User: The target is a DUF5689 domain-containing protein from Flavobacterium.

Target sequence: MKTIKSILKLLILTLAFTTVSCDDEPVDPALDLNAGNSSNSLFTAKIDGTNFVAAQTIGDFSETALGDQLIISGLTNNGKSISLQIINPSVGTFPASTESSNLSLLQYFDTAMGSINGAFSSFNPLTSTSIGTITITNFDRTNDKVSGTFSFSAYNISNSTTKLVTEGVFTNVEFDNQVD

Starting nanobody, numbered sequentially along its chain: QVQLVESGGGLVQAGDSLRLSCAASGRILLGAAVAWFRQAPGKEREFVAAIYVPLGITYYADSVRGRFTISKDNAKNTVNLRMNSLKSEDTAIYYCAAQLFFLIWGLYKEEEYQYWGQGTQVTVSS

The predicted pose of the binder on its target:
């Protein structure tokens, strides 16, 4: 019953997104898309075999009620993005998970498809499962940079489609550090 | 301690506009999905609109689509709701809420929001 109501509300959200609602502030100063960007940073992947190469990266490391949250995003110039959210990050390899002791979410967005139809995540609410892996190979708290790899099955409940995000790599992505 | 504070509510006539603001202490909004919910007298609280702040992606309930606009102002660390063409049915207490672990399917589920403001009254008279 809750799952059916959740699916219905999600469908309503899909319709609402396709309207005239324009964000009149596409880039904000506190989320400067150039913040943390350096000539040495890299964020790449493949989406169903097609290259994803970020033009910009965003990194944030902040204290939250859920724990210390690391957000790493790569954005293209044509409205595609990948966002990785990790609670209490550490060096190592971890499955994507919605368990409270290991919280992570890997997402792919394509705004050309609309914000609902173009939103895909490692979590599938119909099966209550996550499919994906994130590896942090270096978490440099001195220079506020992070590197690693990822892959995930990106599910969209609104159109019941999946995209395979493979060969994900982020290298020396600078994050805005608000922890400590 | 993170706090959300709503402002901008009041009494208006049908057809008027209002702008609500949600201010946060700290930088909670930078990684969050921020939503407005509303509760009319005798009704359950319902989803109105949301924004995934990192990417600026917006979502709306059908009942407000085309009339309401959610936006962010990172300089002021606020999320705003501009409400145009207000109707008496829009009369409610409006709440700002933040979901730190964004799940699109959980966007309208109030149990998925960890931080809540105290609400601001909007009253639309005929």
């Amino acid at each position: 019953m809750k799952t059916i109501k959740s699916i219905l509300k999600l469908l309503i959200l899909t319709l609402a997104f396709t309207t005239v609602s324009c964000d009149d502030e596409p880039v904000d100063p506190a989320l400067d898309l150039n913040a943390g960007n350096s000539s040495n940073s890299l964020f790449t992947a493949k989406i169903d075999g097609t290259n994803f190469v970020a033009a910009q990266t965003i990194g944030d490391f902040s204290e939250t009620a859920l724990g210390d949250q690391l957000i790493i995003s790569g954005l293209t110039n044509n409205g595609k993005s990948i966002s990785l959210q990790i609670i209490n990050p550490s060096v190592g390899t971890f499955p994507a998970s919605t368990e409270s002791s290991n919280l992570s979410l890997l997402q792919y967005f394509d705004t050309a498809m609309g914000s609902i139809n173009g939103a895909f995540s490692s979590f599938n609410p119909l099966t209550s499962t996550s499919i994906g892996t994130i590896t942090i190979t270096n978490f440099d708290r001195t220079n506020d940079k992070v590197s690693g790899t990822f892959s995930f099955s990106a599910y969209n409940i609104s159109n019941s489609t999946t995209k395979l995000v493979t060969e994900g790599v982020f290298t020396n992505v600078e994050f805005d550090n608000q922890v400590d | 301690q993170v706090q959300l504070v709503e402002s901008g509510g009041g009494l208006v006539q049908a057809g008027d506009s209002l702008r609500l603001s949600c201010a946060a202490s700290g930088r909670i909004l930078l990684g969050a999905a921020v939503a407005w919910f509303r509760q009319a007298p005798g009704k359950e609280r319902e989803f109105v609109a949301a924004i995934y702040v990192p990417l600026g992606i917006t979502y709306y309930a059908d009942s407000v689509r085309g009339r309401f606009t959610i936006s962010k102002d990172n300089a002021k660390n606020t999320v705003n709701l501009r409400m145009n063409s207000l109707k008496s049915e829009d009369t409610a207490i409006y709440y700002c809420a933040a979901q730190l672990f964004f799940l699109i399917w959980g966007l309208y589920k109030e149990e998925e929001y960890q931080y809540w403001g105290q609400g601001t009254q909007v009253t639309v008279s005929s």

Reply: All structures and binding effects discussed here are computed, and none is measured.

User: Does p.Leu55Phe in the binder damage binding?

Reply: It does; predicted binding suffers. Leu55, in CDR2, rests against the target's Leu75, Ser81 and Phe109. With phenylalanine, the binder has no reliable pose, perhaps because a rigid ring fits this patch less well than leucine. The starting design remains the template, the best so far, on which each step builds.

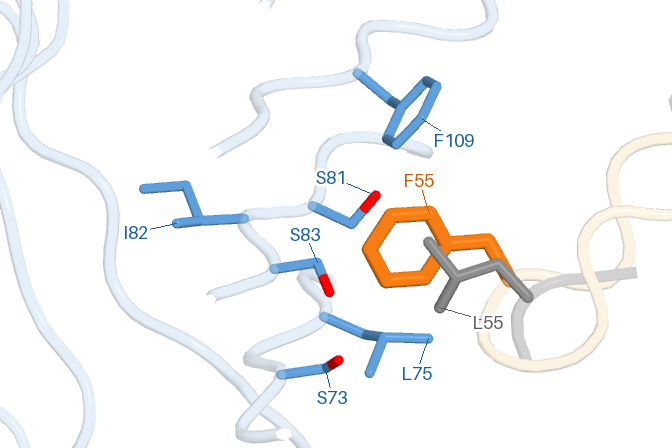
Binder edit p.Leu55Phe near Leu75, Ser81 and Phe109, with the old side chain gray, the new one orange and target residues blue. Here and below, any dashes link polar atoms that lie close in one sampled model; the discussion ignores those that don't recur across predictions.

User: What is the expected outcome of p.Leu55Phe together with p.Glu112Asp?

Reply: Probably diminished binding. The binder's Glu112, in CDR3, has no stable contact with the target, and shortening it does not rescue the phenylalanine variant. The pose is again uncertain, and the template stays.

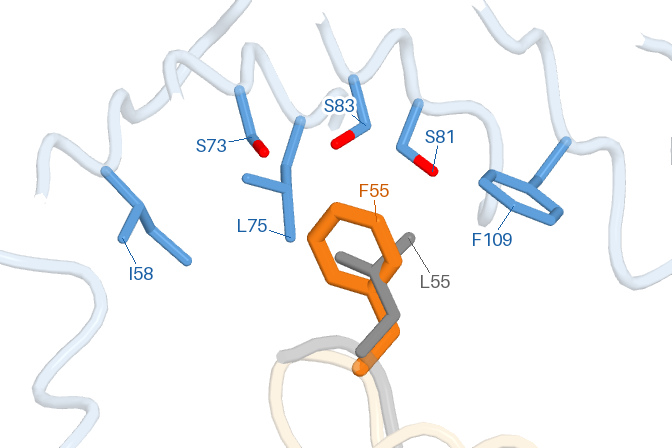
Edit p.Leu55Phe, overlaid on the template's pose, near target Leu75, Ser81 and Phe109.

User: Weaker or stronger: the binder with p.Tyr59Lys?

Reply: Weaker, by prediction. Tyr59 in CDR2 lies against the target's Ser115 and Ile116. Lysine replaces a broad ring with a thin, charged chain that plausibly covers the isoleucine poorly. No dependable pose emerges.

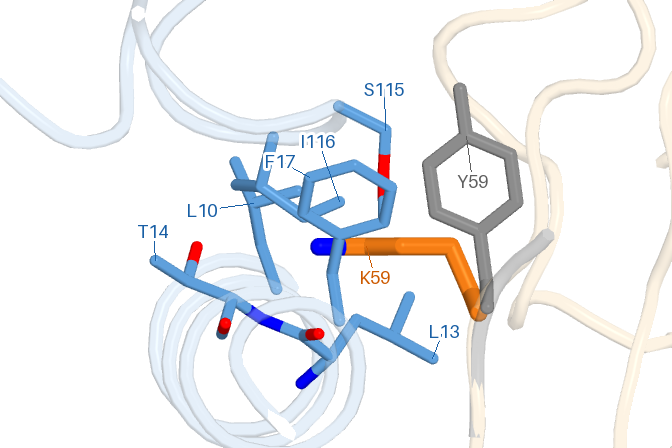
Edit p.Tyr59Lys, overlaid on the template's pose, near target Ser115 and Ile116.

User: What happens when the binder carries p.Tyr108His?

Reply: Binding probably deteriorates. Tyr108 in CDR3 makes no lasting target contact, and the histidine variant cannot be placed reliably, so the contacts don't explain the loss.

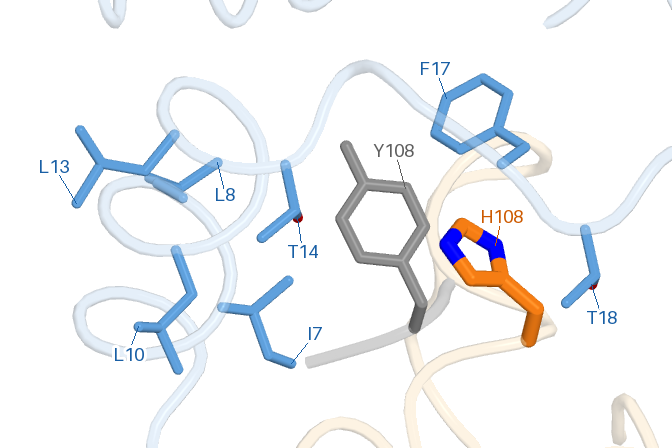
Edit p.Tyr108His with target Leu10, Leu13 and Phe17.

User: Does p.Thr58Met leave binding unchanged?

Reply: Yes, predicted binding is about the same. Thr58 in CDR2 has a backbone hydrogen bond with the target's Ser115. With methionine, the pose moves and the longer side chain meets the target's Glu25 instead. The exchange brings no clear gain, so the template keeps threonine.

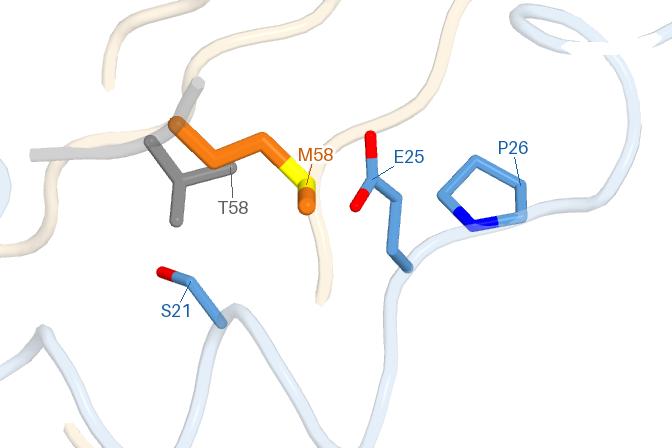
Edit p.Thr58Met with target Ser21, Glu25 and Pro26.

User: Do p.Ile51Met and p.Phe102Ile together damage binding?

Reply: They do; modelled binding suffers, and the pose becomes uncertain. Ile51 in CDR2 has no regular target contact, whereas Phe102 in CDR3 presses against the target's Gln107 and Phe109. Losing an aromatic partner for Phe109 could be costly, but neither edit is isolated.

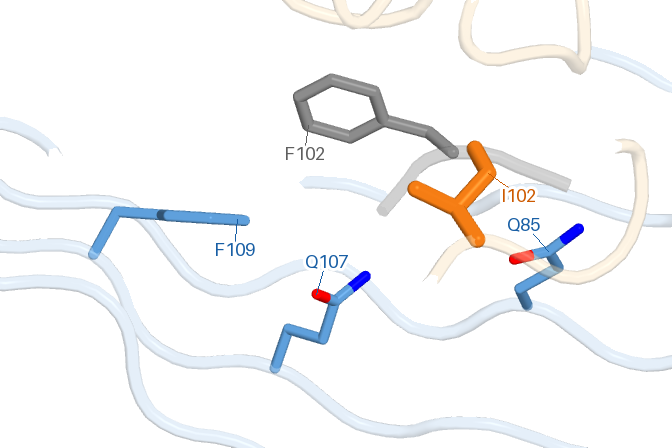
Edit p.Phe102Ile with target Gln85, Gln107 and Phe109.

User: What is the expected outcome of p.Tyr59Arg?

Reply: Probably diminished binding, with no trustworthy pose. Arginine's flat tip does no better than lysine at replacing the ring against the target's Ser115 and Ile116. Both results suggest that this spot prefers an uncharged ring to a flexible, positive chain.

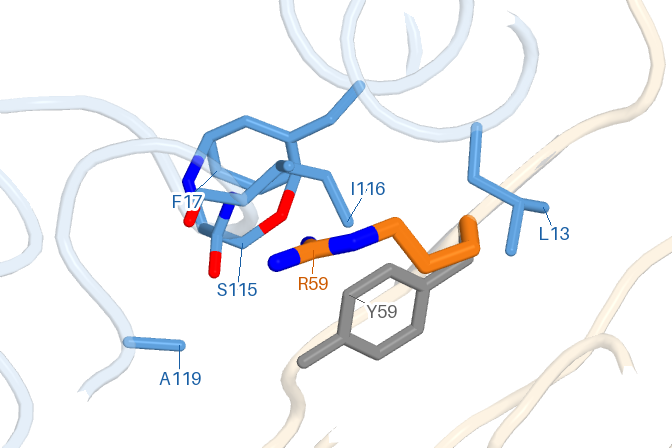
Edit p.Tyr59Arg, overlaid on the template's pose, near target Ser115 and Ile116.

User: Weaker or stronger: the binder with p.Trp105Phe and p.Tyr108His?

Reply: Weaker, the prediction says, and its placement is unclear. Trp105 in CDR3 covers the target's Phe123 and Pro125, and phenylalanine offers them less surface. However, p.Tyr108His is already unfavorable alone, so the smaller ring at 105 cannot be singled out.

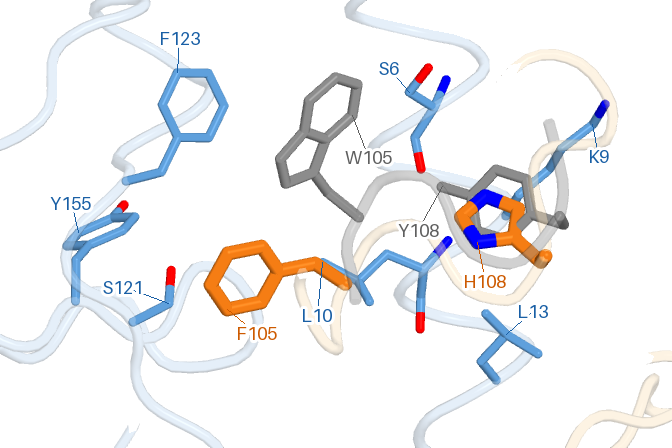
Edits p.Trp105Phe and p.Tyr108His, overlaid on the template's pose, with target Leu10, Phe123 and Tyr155.

User: What happens when the binder carries p.Arg27Lys?

Reply: Binding probably deteriorates. Arg27 in CDR1 forms a salt bridge with the target's Asp176 and leans on Gln178. Lysine keeps the charge but yields no reliable pose, so arginine's reach or its forked hydrogen-bonding tip may matter.

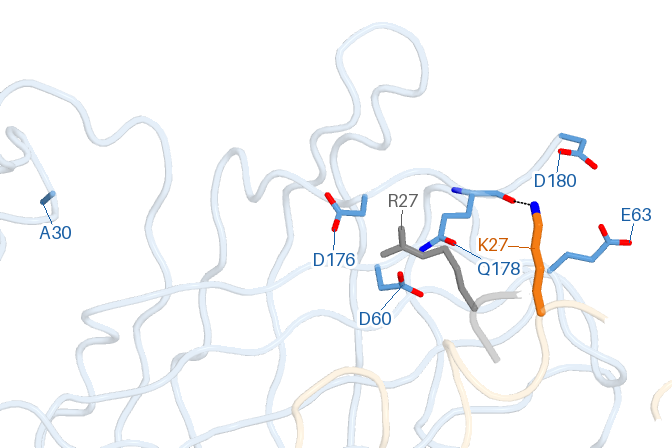
Edit p.Arg27Lys with target Asp60, Asp176 and Gln178.

User: Does combining p.Leu55Arg and p.Tyr115Arg leave binding unchanged?

Reply: No, predicted binding goes down. One edit brings charge to the target's largely oily patch at Leu75 and Phe109. The other replaces a CDR3 tyrosine that only grazes the target's Ala65. The new pose is uncertain, and this step cannot separate the two effects.

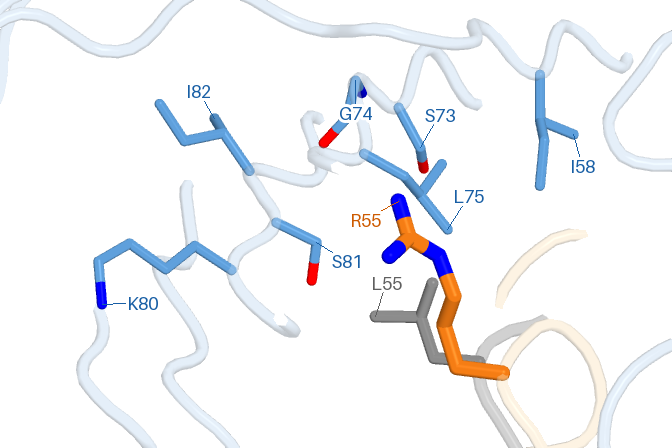
Edit p.Leu55Arg, overlaid on the template's pose, near target Leu75, Lys80 and Ser81.

User: Does p.Tyr108Lys damage binding?

Reply: It does; computed binding suffers, without a dependable pose. As with histidine, no lost target contact accounts for it. Tyrosine might help support the CDR3 loop, but that is a guess.

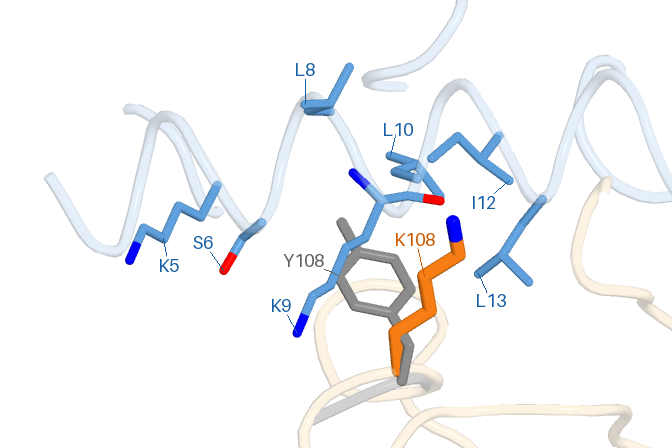
Edit p.Tyr108Lys, overlaid on the template's pose, near target Lys5, Lys9 and Leu13.

User: What is the expected outcome of p.Leu55Arg alone?

Reply: Probably diminished binding, so this edit is unfavorable even without p.Tyr115Arg. Neither arginine nor phenylalanine gives a settled pose, which suggests that the target's Leu75, Ser81 and Phe109 suit a medium-sized aliphatic side chain.

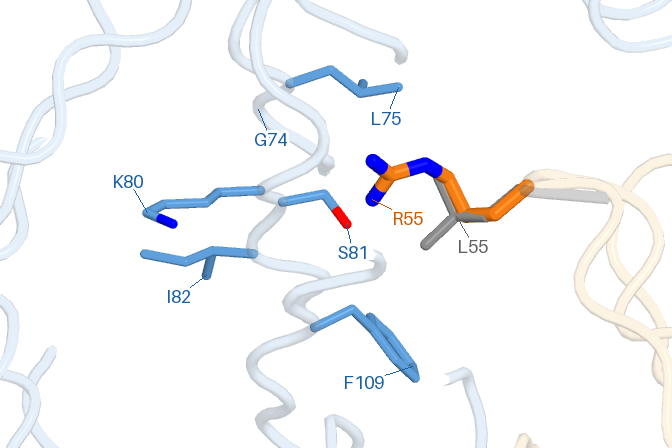
Edit p.Leu55Arg, overlaid on the template's pose, near target Leu75, Ser81 and Phe109.

User: Weaker or stronger: the binder with p.Arg27Asn?

Reply: Weaker in the model, with its position unresolved. Short, neutral asparagine cannot form the salt bridge to the target's Asp176. Since lysine also falls short, arginine's shape seems to matter, beyond its charge.

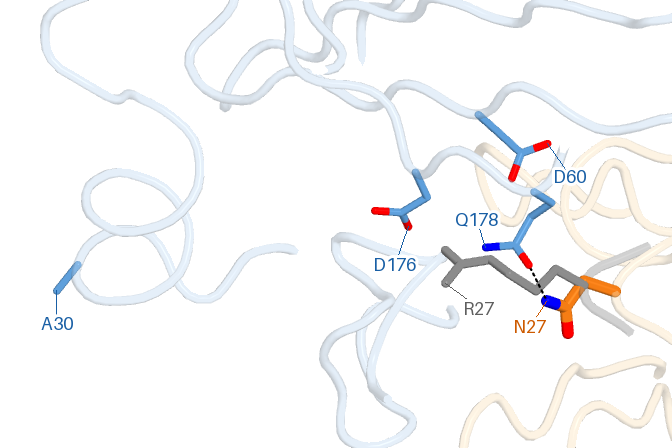
Edit p.Arg27Asn with target Asp60, Asp176 and Gln178.

User: What happens when the binder carries p.Ile57Asn and p.Ile104Asp?

Reply: Binding probably deteriorates, and no credible pose remains. Ile57 in CDR2 touches the target's Phe109, while Ile104 in CDR3 sits against its Ile116 and Ala119. Polar groups are costly to bury against such hydrophobic surfaces, so either edit or both could be responsible.

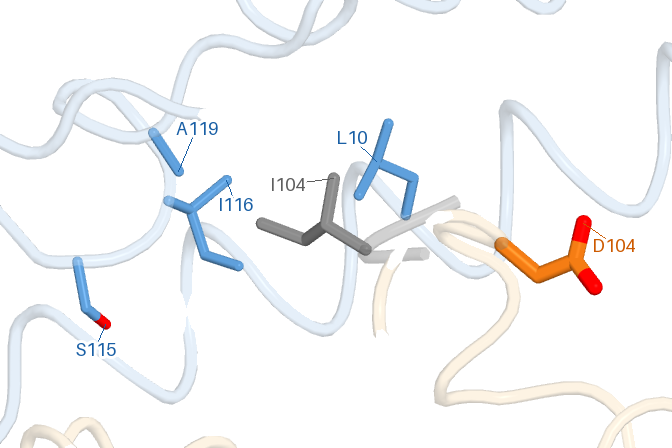
Edit p.Ile104Asp, overlaid on the template's pose, near target Ile116 and Ala119.

User: Does p.Gly31Ala leave binding unchanged?

Reply: No, predicted binding goes down. Gly31 in CDR1 just brushes the target's Gln69, Ile71 and Gln85. An added methyl group may crowd them or restrict a backbone turn that glycine allows; the pose is too uncertain to tell.

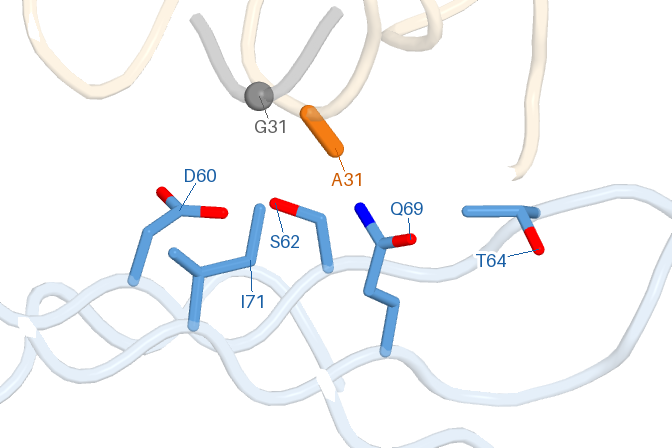
Edit p.Gly31Ala with target Ser62, Gln69 and Ile71.

User: Do p.Leu29Ser and p.Glu112Asp together damage binding?

Reply: They don't; predicted binding improves greatly, and this variant becomes the template. Leu29 in CDR1 has no consistent target contact, and serine there only skims the target's Ser62. Position 112 has no stable contact with either acid. The gains appear elsewhere as the pose shifts: binder Trp105 now lies against target Asn156 and Ile157, and binder Tyr108 against target Ile116. A smaller, polar residue at 29 may let the loops settle differently, but neither edit appears alone, so the credit belongs to the pair.

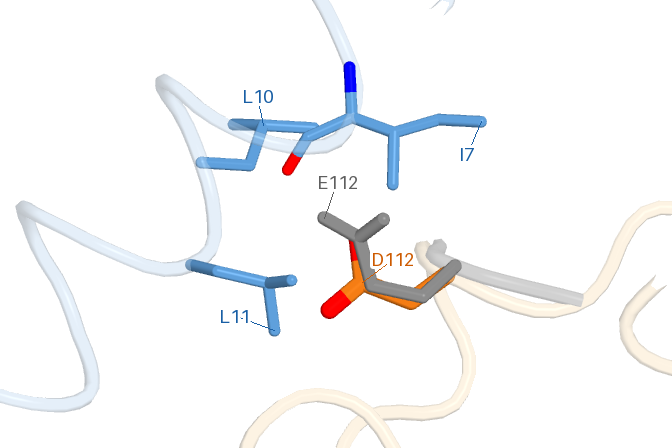
Edit p.Glu112Asp, with the old binder overlaid on the new pose, and target Ile7, Leu10 and Leu11.

User: What is the expected outcome of adding p.Pro54Ile to that template?

Reply: Probably improved binding, so the edit is kept. Pro54 in CDR2 touches the target's Ile71, while isoleucine reaches both Ile58 and Ile71. A branched hydrophobic side chain plausibly covers this pair better, and removing proline may also free the backbone.

The pose moves again. Binder Ser29 gains a hydrogen bond to target Gln69, and binder Trp105 gains one to the backbone of target Tyr155. Binder Phe102 trades its packing against target Gln107 for a backbone hydrogen bond to it, while binder Tyr108 loses its contact with target Ile116.

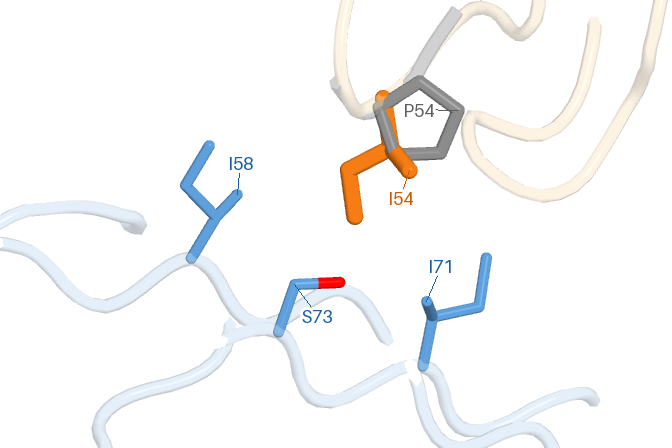
Edit p.Pro54Ile with target Ile58, Ile71 and Ser73.

User: Which design is best overall?

Reply: The one carrying p.Leu29Ser, p.Pro54Ile and p.Glu112Asp. Its predicted binding is far better than the starting design's, and its interface is modelled with confidence.

Final sequence: QVQLVESGGGLVQAGDSLRLSCAASGRISLGAAVAWFRQAPGKEREFVAAIYVILGITYYADSVRGRFTISKDNAKNTVNLRMNSLKSEDTAIYYCAAQLFFLIWGLYKEEDYQYWGQGTQVTVSS

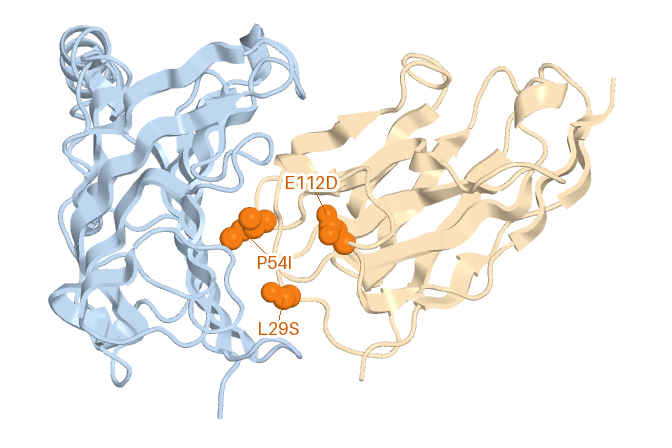
The final complex, with the target pale blue, the binder pale orange and side chains that differ from the start as orange spheres.

User: What does this target want from a binder?

Reply: The predictions favor broad hydrophobic coverage supported by hydrogen bonds. In CDR2, that means aliphatic Ile54 against target Ile58 and Ile71, and Leu55 and Ile57 around target Phe109. Aromatic Tyr52 hydrogen-bonds to target Ser83, and Tyr59 covers target Ser115 and Ile116.

CDR3 supplies a hydrophobic run from Leu100 to Trp105, though its individual contributions are not isolated. Phe101 meets the target's Ile87, Leu103 and Leu105, Phe102 meets its Phe109, and Trp105 spans its Ala119, Pro125, Asn156 and Ile157. The loop's backbone bonds to target Gln69, Gln85 and Gln107.

In CDR1, the predictions favor glycine at 31, serine at 29 (introduced together with Asp112) and arginine at 27, although the final pose retains only that arginine's contact with target Gln178. They argue against a ring or positive charge at binder position 55, positive charge at 59, polar replacements at 57 and 104 together, and histidine or lysine in place of Tyr108.